Interviewer: What surface of the target does this antibody cover?

Designer: It covers a mostly helical face of a CHCH domain-containing protein from Protostomia, where hydrophobic side chains lie beside an acidic loop. All structures and outcomes discussed here come from computation, not measurement.

Interviewer: The target sequence is: MAAGMKHDRSRKPQYEEEEDPVENMIKKTGCIQLHYAVQDCMGEHQDWRKCQPQVTEFRKCMTENLKKMKPNS

The starting antibody Fv is: VH: QVQLVQSGAEVKKPGSSVKVSCKASGGSSRYYAISWVRQAPGQGLEYLGEVIIIYNIKNYNKKFKGRVTITADKSTSTAYMELSSLRSEDTAVYYCARDGKPHWYPGRDLAYWGQGTMVTVSS VL: DVVMTQSPLSLPVTLGQPASISCRSSQSLVDSDGDTFLNWFQQRPGQSPRRLIYKASNRSSGVPDRFSGSGSGTDFTLKISRVEAEDVGVYYCMQSFDDSITFGQGTKLEIK

Co-folded model of the target and the binder:
Amino acid sequence: MAAGMKHDRSRKPQYEEEEDPVENMIKKTGCIQLHYAVQDCMGEHQDWRKCQPQVTEFRKCMTENLKKMKPNS
Amino acid sequence: QVQLVQSGAEVKKPGSSVKVSCKASGGSSRYYAISWVRQAPGQGLEYLGEVIIIYNIKNYNKKFKGRVTITADKSTSTAYMELSSLRSEDTAVYYCARDGKPHWYPGRDLAYWGQGTMVTVSS
Amino acid sequence: DVVMTQSPLSLPVTLGQPASISCRSSQSLVDSDGDTFLNWFQQRPGQSPRRLIYKASNRSSGVPDRFSGSGSGTDFTLKISRVEAEDVGVYYCMQSFDDSITFGQGTKLEIK
Repeated sequence: MAAGMKHDRSRKPQYEEEEDPVENMIKKTGCIQLHYAVQDCMGEHQDWRKCQPQVTEFRKCMTENLKKMKPNS
Repeated sequence: QVQLVQSGAEVKKPGSSVKVSCKASGGSSRYYAISWVRQAPGQGLEYLGEVIIIYNIKNYNKKFKGRVTITADKSTSTAYMELSSLRSEDTAVYYCARDGKPHWYPGRDLAYWGQGTMVTVSS
Repeated sequence: DVVMTQSPLSLPVTLGQPASISCRSSQSLVDSDGDTFLNWFQQRPGQSPRRLIYKASNRSSGVPDRFSGSGSGTDFTLKISRVEAEDVGVYYCMQSFDDSITFGQGTKLEIK
């Protein structure tokens, strides 16, 4: 199978083939878009100091929503 | 299985720099903080700083006054610690350690440790 | 910085007897959510440190149940109910309450 649409790596959904349990946890919290915003900022700037606001918002979202999901940690 | 494998021992002269690597395999390590801790011969543990691998976000112990530079490569899940302007009192075993929970949980807990890298500074 | 003070610094113990190590912090390690940022580590001779206890009282995976941690606020204790030969080493407490991270001085446990 050297040809056809299965050969195009750019067409796959972003994370359908990822089995990362950490990324799945992020999705369950509803904070996944803030995670992507950090990744996009880091991809554009490659300097974490320019992306601190995005990181802060993501961590706040995760902290708040994980409390709502976990009965006991 | 989470494993942290560090680069080999180094012998350095005063005034030079050393860079130690720490490859963290397993367990989605790019989402975790890697801390650097050193231990001079016969002495206790001293925190140097940390990096969150996926974002290359750092925190440093101010005691070292900018002599420590910590970086990460998320594609290989590898953290690096560079100590510059070496002195004889920097002779120590340098450890990396990874947290047990992802970086958004507060507090470092250093659940997993590397094997240590001996750095000897002598004339 | 938060100062961590261990006692005793040297702890000779008879095999099979209990051991207790104290750690005190210069400020409370409890955050607004009630979490306690105190960890305990064991370093056997010639080895890397190993986490024993996190959040003051939670045993790490693979740590025998003869190890237990307790305490609140500023006063913490690591207990070993029956010391075995393999428990020889140095024990450290560590706080990570804020951006600083500090260790106690260490307690060297030896078999008499």

With each chain numbered sequentially, what touches what?

Designer: In CDR-H1, heavy Ser28, Arg30 and Tyr31 sit around target Asp20 and Val22. In CDR-H2, heavy Tyr55 meets target His35, while heavy Ile57 and Lys58 lie against target Trp48. CDR-H3 covers target Val22 and the helix running through Phe58 and Leu66. Light Asp33 pairs with target Lys67.

Interviewer: What does heavy Trp104Gln + light Asp33Asn do?

Designer: Computed binding goes down sharply, so the start remains the incumbent, our best design so far. Heavy Trp104 lies against target Val22, Met25, Ile26, Phe58, Arg59 and Met62, and light Asp33 forms a salt bridge. The candidate cannot be placed reliably. Losing a large ring from a greasy patch is a plausible cause, though both mutations could contribute.

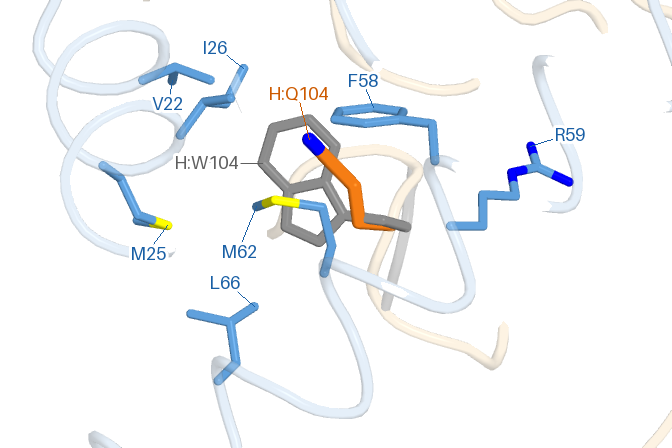
Heavy Trp104Gln is laid onto the earlier pose, with the old side chain gray, the new one orange, and target residues including Val22, Phe58 and Met62 blue. Dashes in these pictures mark polar contacts in a single prediction; the text counts only contacts that most of the models share.

Interviewer: How about heavy Tyr32Lys?

Designer: The modelled interaction is about as strong as before, and the incumbent stays. This CDR-H1 tyrosine only grazes target Val22, and lysine finds no lasting partner. Contacts appear elsewhere, including a hydrogen bond from heavy Tyr31 to target Asp20, without a net benefit.

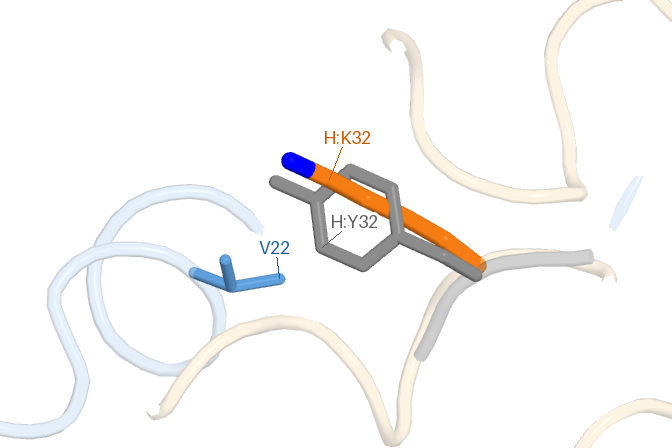
Heavy Tyr32Lys is shown beside target Val22.

Interviewer: And heavy Asn56Thr + heavy Tyr105Phe?

Designer: Computed binding holds roughly level, so neither is kept. Heavy position 56 trades a glancing contact with target Trp48 for one with Met42. At heavy 105, either ring rests on target Leu66, suggesting that the hydroxyl adds little.

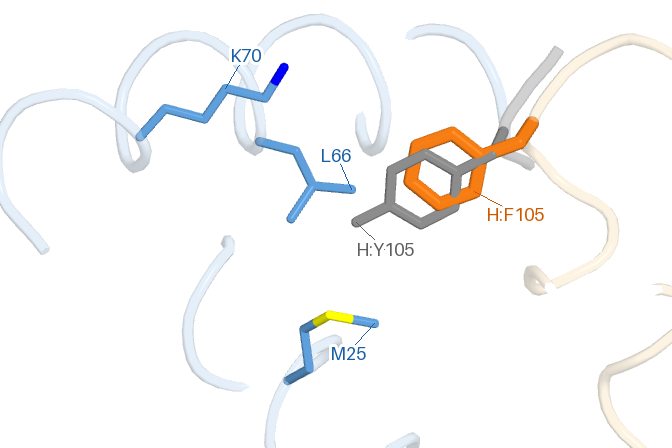
Heavy Tyr105Phe is shown with target Met25, Leu66 and Lys70.

Interviewer: What happens with heavy Tyr32Pro + heavy Ile57Met?

Designer: This candidate is far less likely to bind, by the model. In the incumbent, heavy Tyr32 skims target Val22 and heavy Ile57 sits on target Trp48 and Val55, but no dependable arrangement emerges after the mutations. Proline restricts the backbone and could distort CDR-H1, although the pair alone cannot assign blame.

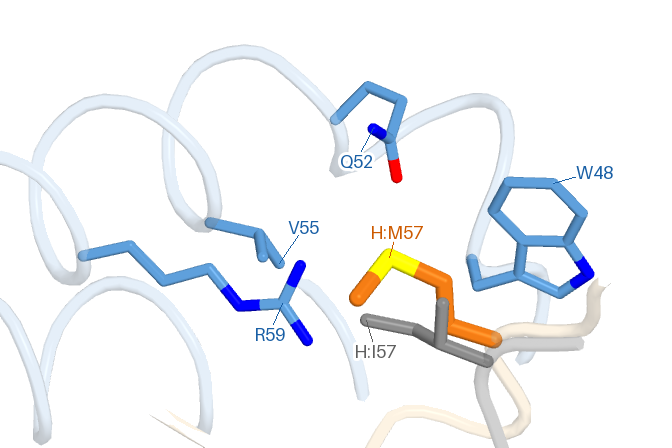
Heavy Ile57Met is overlaid on the earlier pose near target Trp48, Gln52, Val55 and Arg59.

Interviewer: What about heavy Ile57Met alone?

Designer: It is predicted to boost binding and becomes the incumbent. Methionine touches the same target residues, Trp48 and Val55, so its flexible, unbranched chain may simply fit them better. That also points to the proline as the likely problem in the previous pair.

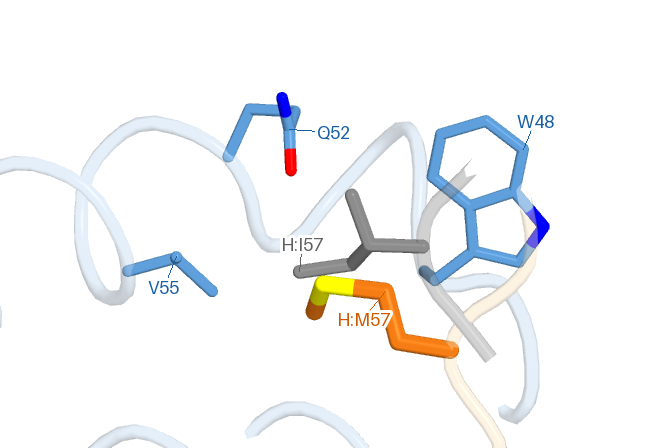
Heavy Ile57Met is shown with target Trp48, Gln52 and Val55.

Interviewer: How does heavy Ser28Leu + heavy Tyr105Trp fare?

Designer: The modelled interaction gets weaker, and both are dropped. Leucine still meets target Val22 but cannot make serine's hydrogen bond to target Asp20. Tryptophan keeps the contact with target Leu66. Meanwhile heavy Tyr31 gains a hydrogen bond to target Asp20 and leaves Ile26. The lost serine bond may matter, but neither mutation is isolated.

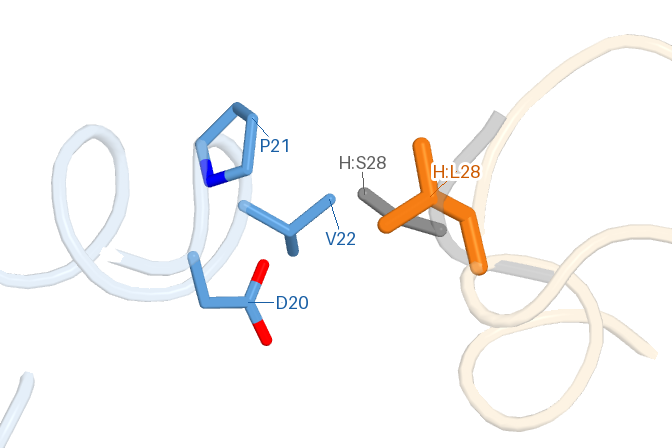
Heavy Ser28Leu is shown with target Asp20, Pro21 and Val22.

Interviewer: What does heavy Tyr31Arg do?

Designer: It is predicted to diminish binding greatly. The tyrosine spreads across target Asp20, Val22, Glu23 and Ile26, whereas the arginine candidate has no trustworthy pose. A positive charge looks attractive near those acids, but it apparently cannot replace the ring's broad packing surface.

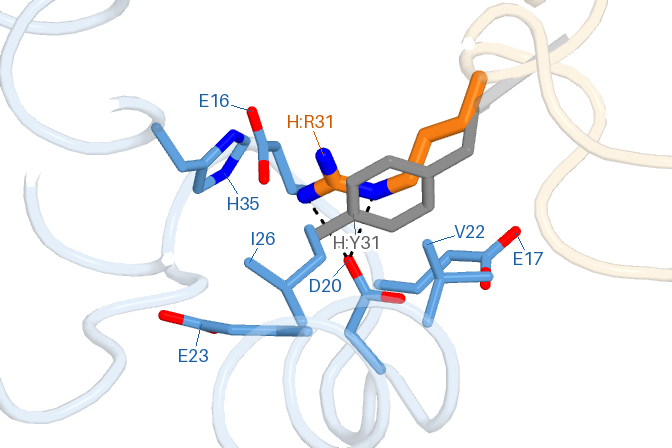
Heavy Tyr31Arg is shown among target residues including Asp20, Val22, Glu23 and Ile26.

Interviewer: And heavy Ile54Leu?

Designer: That candidate is inferior by the score. Either CDR-H2 side chain only brushes target His35 and Gln39, but the antibody shifts. Heavy Ser28 loses its hydrogen bond to target Asp20 as heavy Tyr31 gains one, and packing is lost between heavy Tyr31 and target Ile26 and between heavy Tyr55 and target His35. Branching here may help position neighbouring residues.

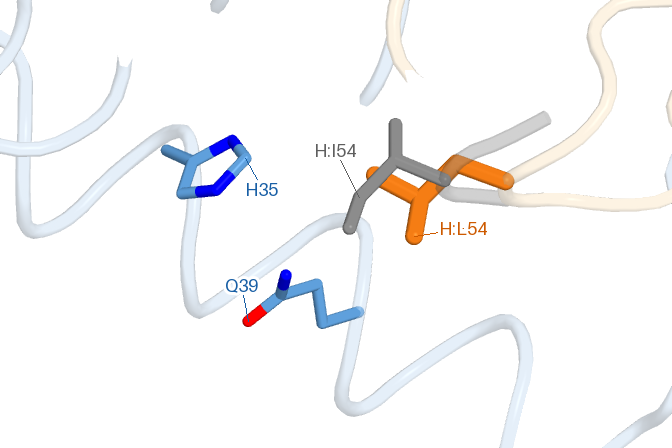
Heavy Ile54Leu is shown beside target His35 and Gln39.

Interviewer: What comes of heavy Tyr55Lys?

Designer: Computed binding goes down steeply. The tyrosine hydrogen-bonds to target His35 and lies along His35, Val38 and Gln39. With lysine, the antibody's placement becomes uncertain. A flexible, charged chain probably cannot supply that combination of flat surface and well-placed hydroxyl.

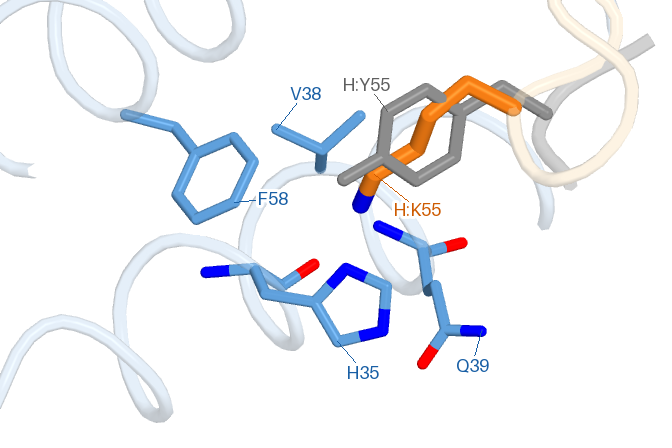
Heavy Tyr55Lys is superimposed on the earlier pose with target His35, Val38, Gln39 and Phe58.

Interviewer: How about light Asp33Gln?

Designer: The candidate is about equal by the score, so the incumbent stands. The CDR-L1 salt bridge to target Lys67 dwindles to a faint touch. That charge pair seems to contribute little, as is common where water competes for both partners.

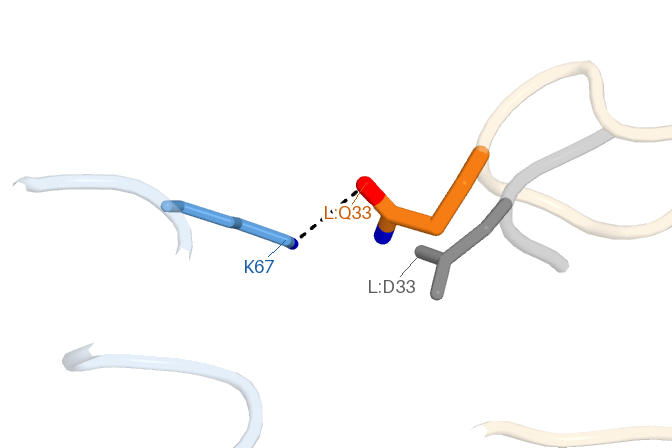
Light Asp33Gln is shown beside target Lys67.

Interviewer: What happens with heavy Tyr105Asn?

Designer: The modelled interaction gets stronger, and this mutation joins heavy Ile57Met in the incumbent. Tyrosine leans on target Leu66, while asparagine has no persistent target contact, so the contacts do not explain the gain. A smaller residue might let CDR-H3 settle more comfortably.

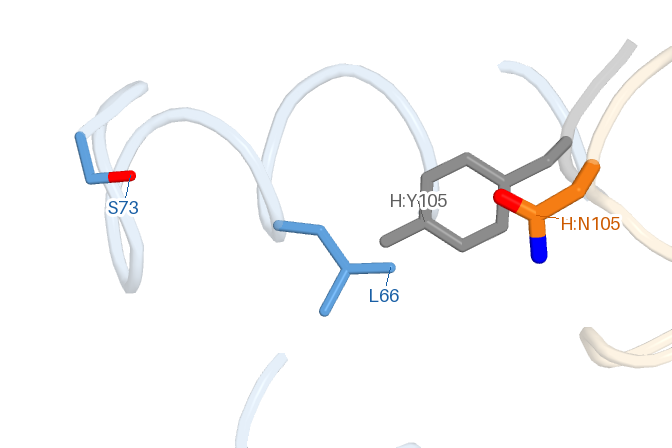
Heavy Tyr105Asn is shown with target Leu66 and Ser73.

Interviewer: And heavy Ile54Arg + heavy Tyr55Thr?

Designer: By the model, this pair is much less likely to bind. Both original residues contact target His35, and the tyrosine also reaches Val38 and Gln39. No credible pose remains with the replacements. Removing the ring may be enough, given the lysine result at heavy 55, but the arginine's share is unknown.

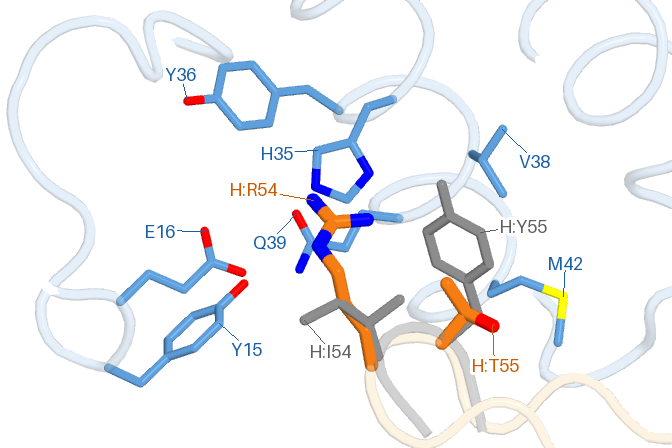
Heavy Ile54Arg + heavy Tyr55Thr is laid onto the earlier pose near target His35, Val38, Gln39 and Met42.

Interviewer: What does heavy Ser28Thr do?

Designer: Computed binding goes down. Threonine touches target Pro21 and Val22 but, despite its hydroxyl, loses the hydrogen bond to Asp20. Heavy Tyr31 bonds to that aspartate instead and leaves target Glu23 and Ile26, while heavy Trp104 loses target Leu66. The extra methyl group may disturb a close fit.

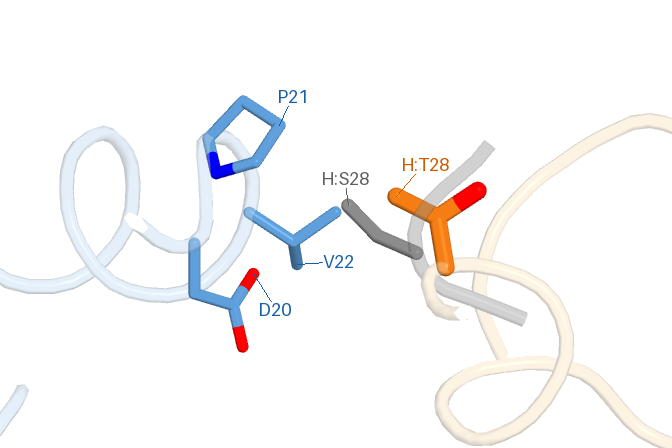
Heavy Ser28Thr is shown with target Asp20, Pro21 and Val22.

Interviewer: How does heavy Arg30Gln fare?

Designer: The modelled interaction gets much weaker. Arginine forms a salt bridge with target Asp20, which neutral glutamine hardly reaches. Heavy Tyr31 also loses packing, and heavy Tyr55 loses its hydrogen bond to target His35. Contacts gained elsewhere do not compensate, suggesting that this charge pair anchors the interface.

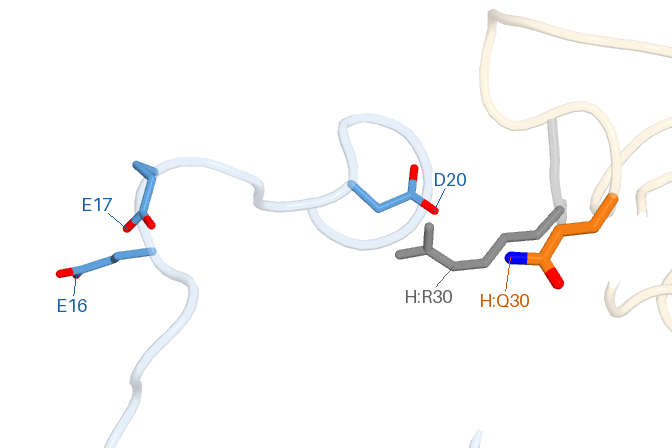
Heavy Arg30Gln is shown with target Glu16, Glu17 and Asp20.

Interviewer: What about heavy Ser28Arg + heavy Asn56Tyr?

Designer: Together they are predicted to diminish binding. Arginine lies against target Asp20 and Val22, but its hydrogen bond goes to the backbone of target Glu19 instead of to Asp20. Heavy position 56 stays marginal, skimming target Met42 and now Trp48. Heavy Tyr31 loses target Glu23 and Ile26, and heavy Met57 loses target Met42, so the added bulk may unsettle existing packing.

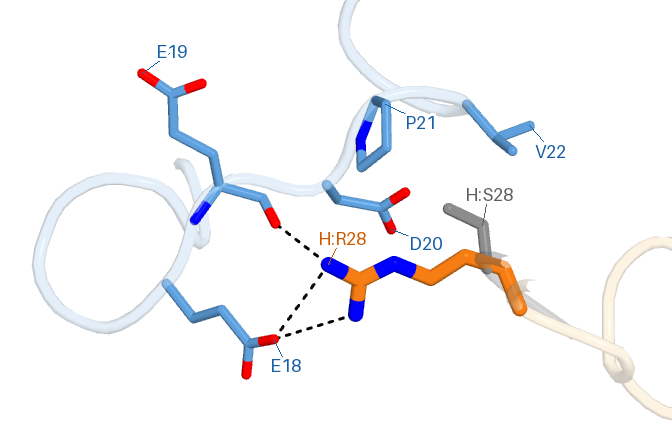
Heavy Ser28Arg is shown beside target Glu18 through Val22.

Interviewer: And heavy Ile54Val + heavy Lys58Ile?

Designer: This candidate is superior by the score and becomes the incumbent. Valine keeps the contact with target His35 and, unlike leucine, shares isoleucine's branching next to the backbone. Heavy position 58 exchanges a backbone hydrogen bond to target Trp48 for a slight touch. These contacts do not account for the gain, and neither mutation can take sole credit.

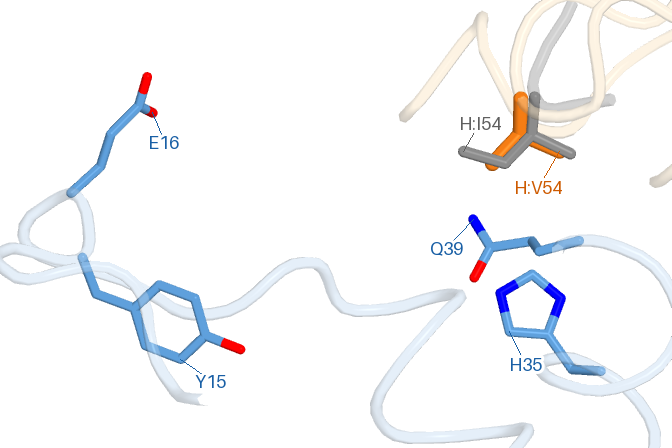
Heavy Ile54Val is shown with target Tyr15, Glu16, His35 and Gln39.

Interviewer: What happens with heavy Met57Phe + heavy Asn59Leu?

Designer: Computed binding goes down a long way, and the incumbent stays. Phenylalanine keeps target Trp48 and Val55 but swaps Met42 for Gln52, while leucine gives up asparagine's faint contact with target Trp48. Heavy Arg108 also comes close to target Arg59. A rigid ring fitting poorly and repulsion between like charges are both possible causes.

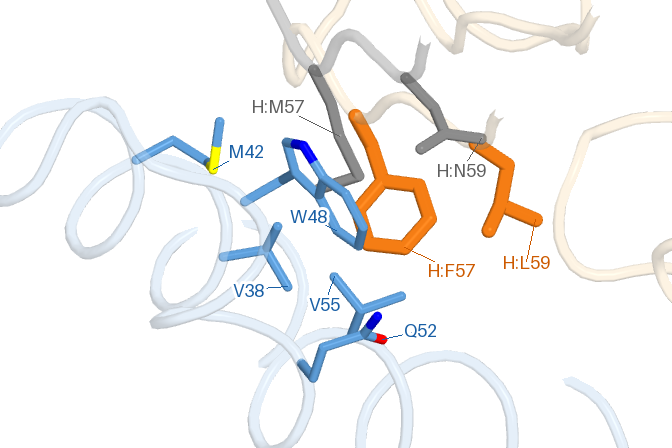
Heavy Met57Phe + heavy Asn59Leu is shown with target Val38, Met42, Trp48, Gln52 and Val55.

Interviewer: Which design comes out best overall?

Designer: It carries heavy Ile54Val + heavy Ile57Met + heavy Lys58Ile + heavy Tyr105Asn. By the model, it is far more likely to bind than the start, although confidence in its interface is only moderate.

Its sequence is: VH: QVQLVQSGAEVKKPGSSVKVSCKASGGSSRYYAISWVRQAPGQGLEYLGEVIIVYNMINYNKKFKGRVTITADKSTSTAYMELSSLRSEDTAVYYCARDGKPHWNPGRDLAYWGQGTMVTVSS VL: DVVMTQSPLSLPVTLGQPASISCRSSQSLVDSDGDTFLNWFQQRPGQSPRRLIYKASNRSSGVPDRFSGSGSGTDFTLKISRVEAEDVGVYYCMQSFDDSITFGQGTKLEIK

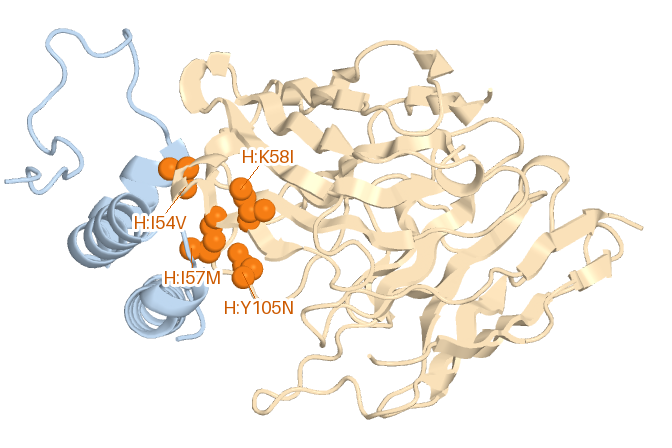
The whole final complex shows the target in pale blue, the binder in pale orange, and side chains that differ from the start as orange spheres.

Interviewer: What does this target want from a binder?

Designer: The predictions favor aromatic packing held in place by polar contacts. Heavy Tyr31 covers target Val22 and Ile26, and heavy Tyr55 offers a ring and a hydrogen bond to target His35. Heavy Trp104 spans the hydrophobic patch around target Phe58 and Met62, though its contribution is never isolated, and the unvaried heavy His103 bonds to target Arg59. At target Asp20, the predictions favor a positive heavy Arg30 and a small, hydrogen-bonding heavy Ser28.

They also favor flexible methionine at heavy 57, against target Met42, Trp48 and Val55, and asparagine over tyrosine at heavy 105. Heavy Val54 and Ile58 are supported as a pair, while the light-chain salt bridge appears dispensable. They argue against replacing the central rings with charged or polar chains, enlarging heavy 28, neutralizing heavy 30, putting leucine at heavy 54 and, probably, putting proline at heavy 32.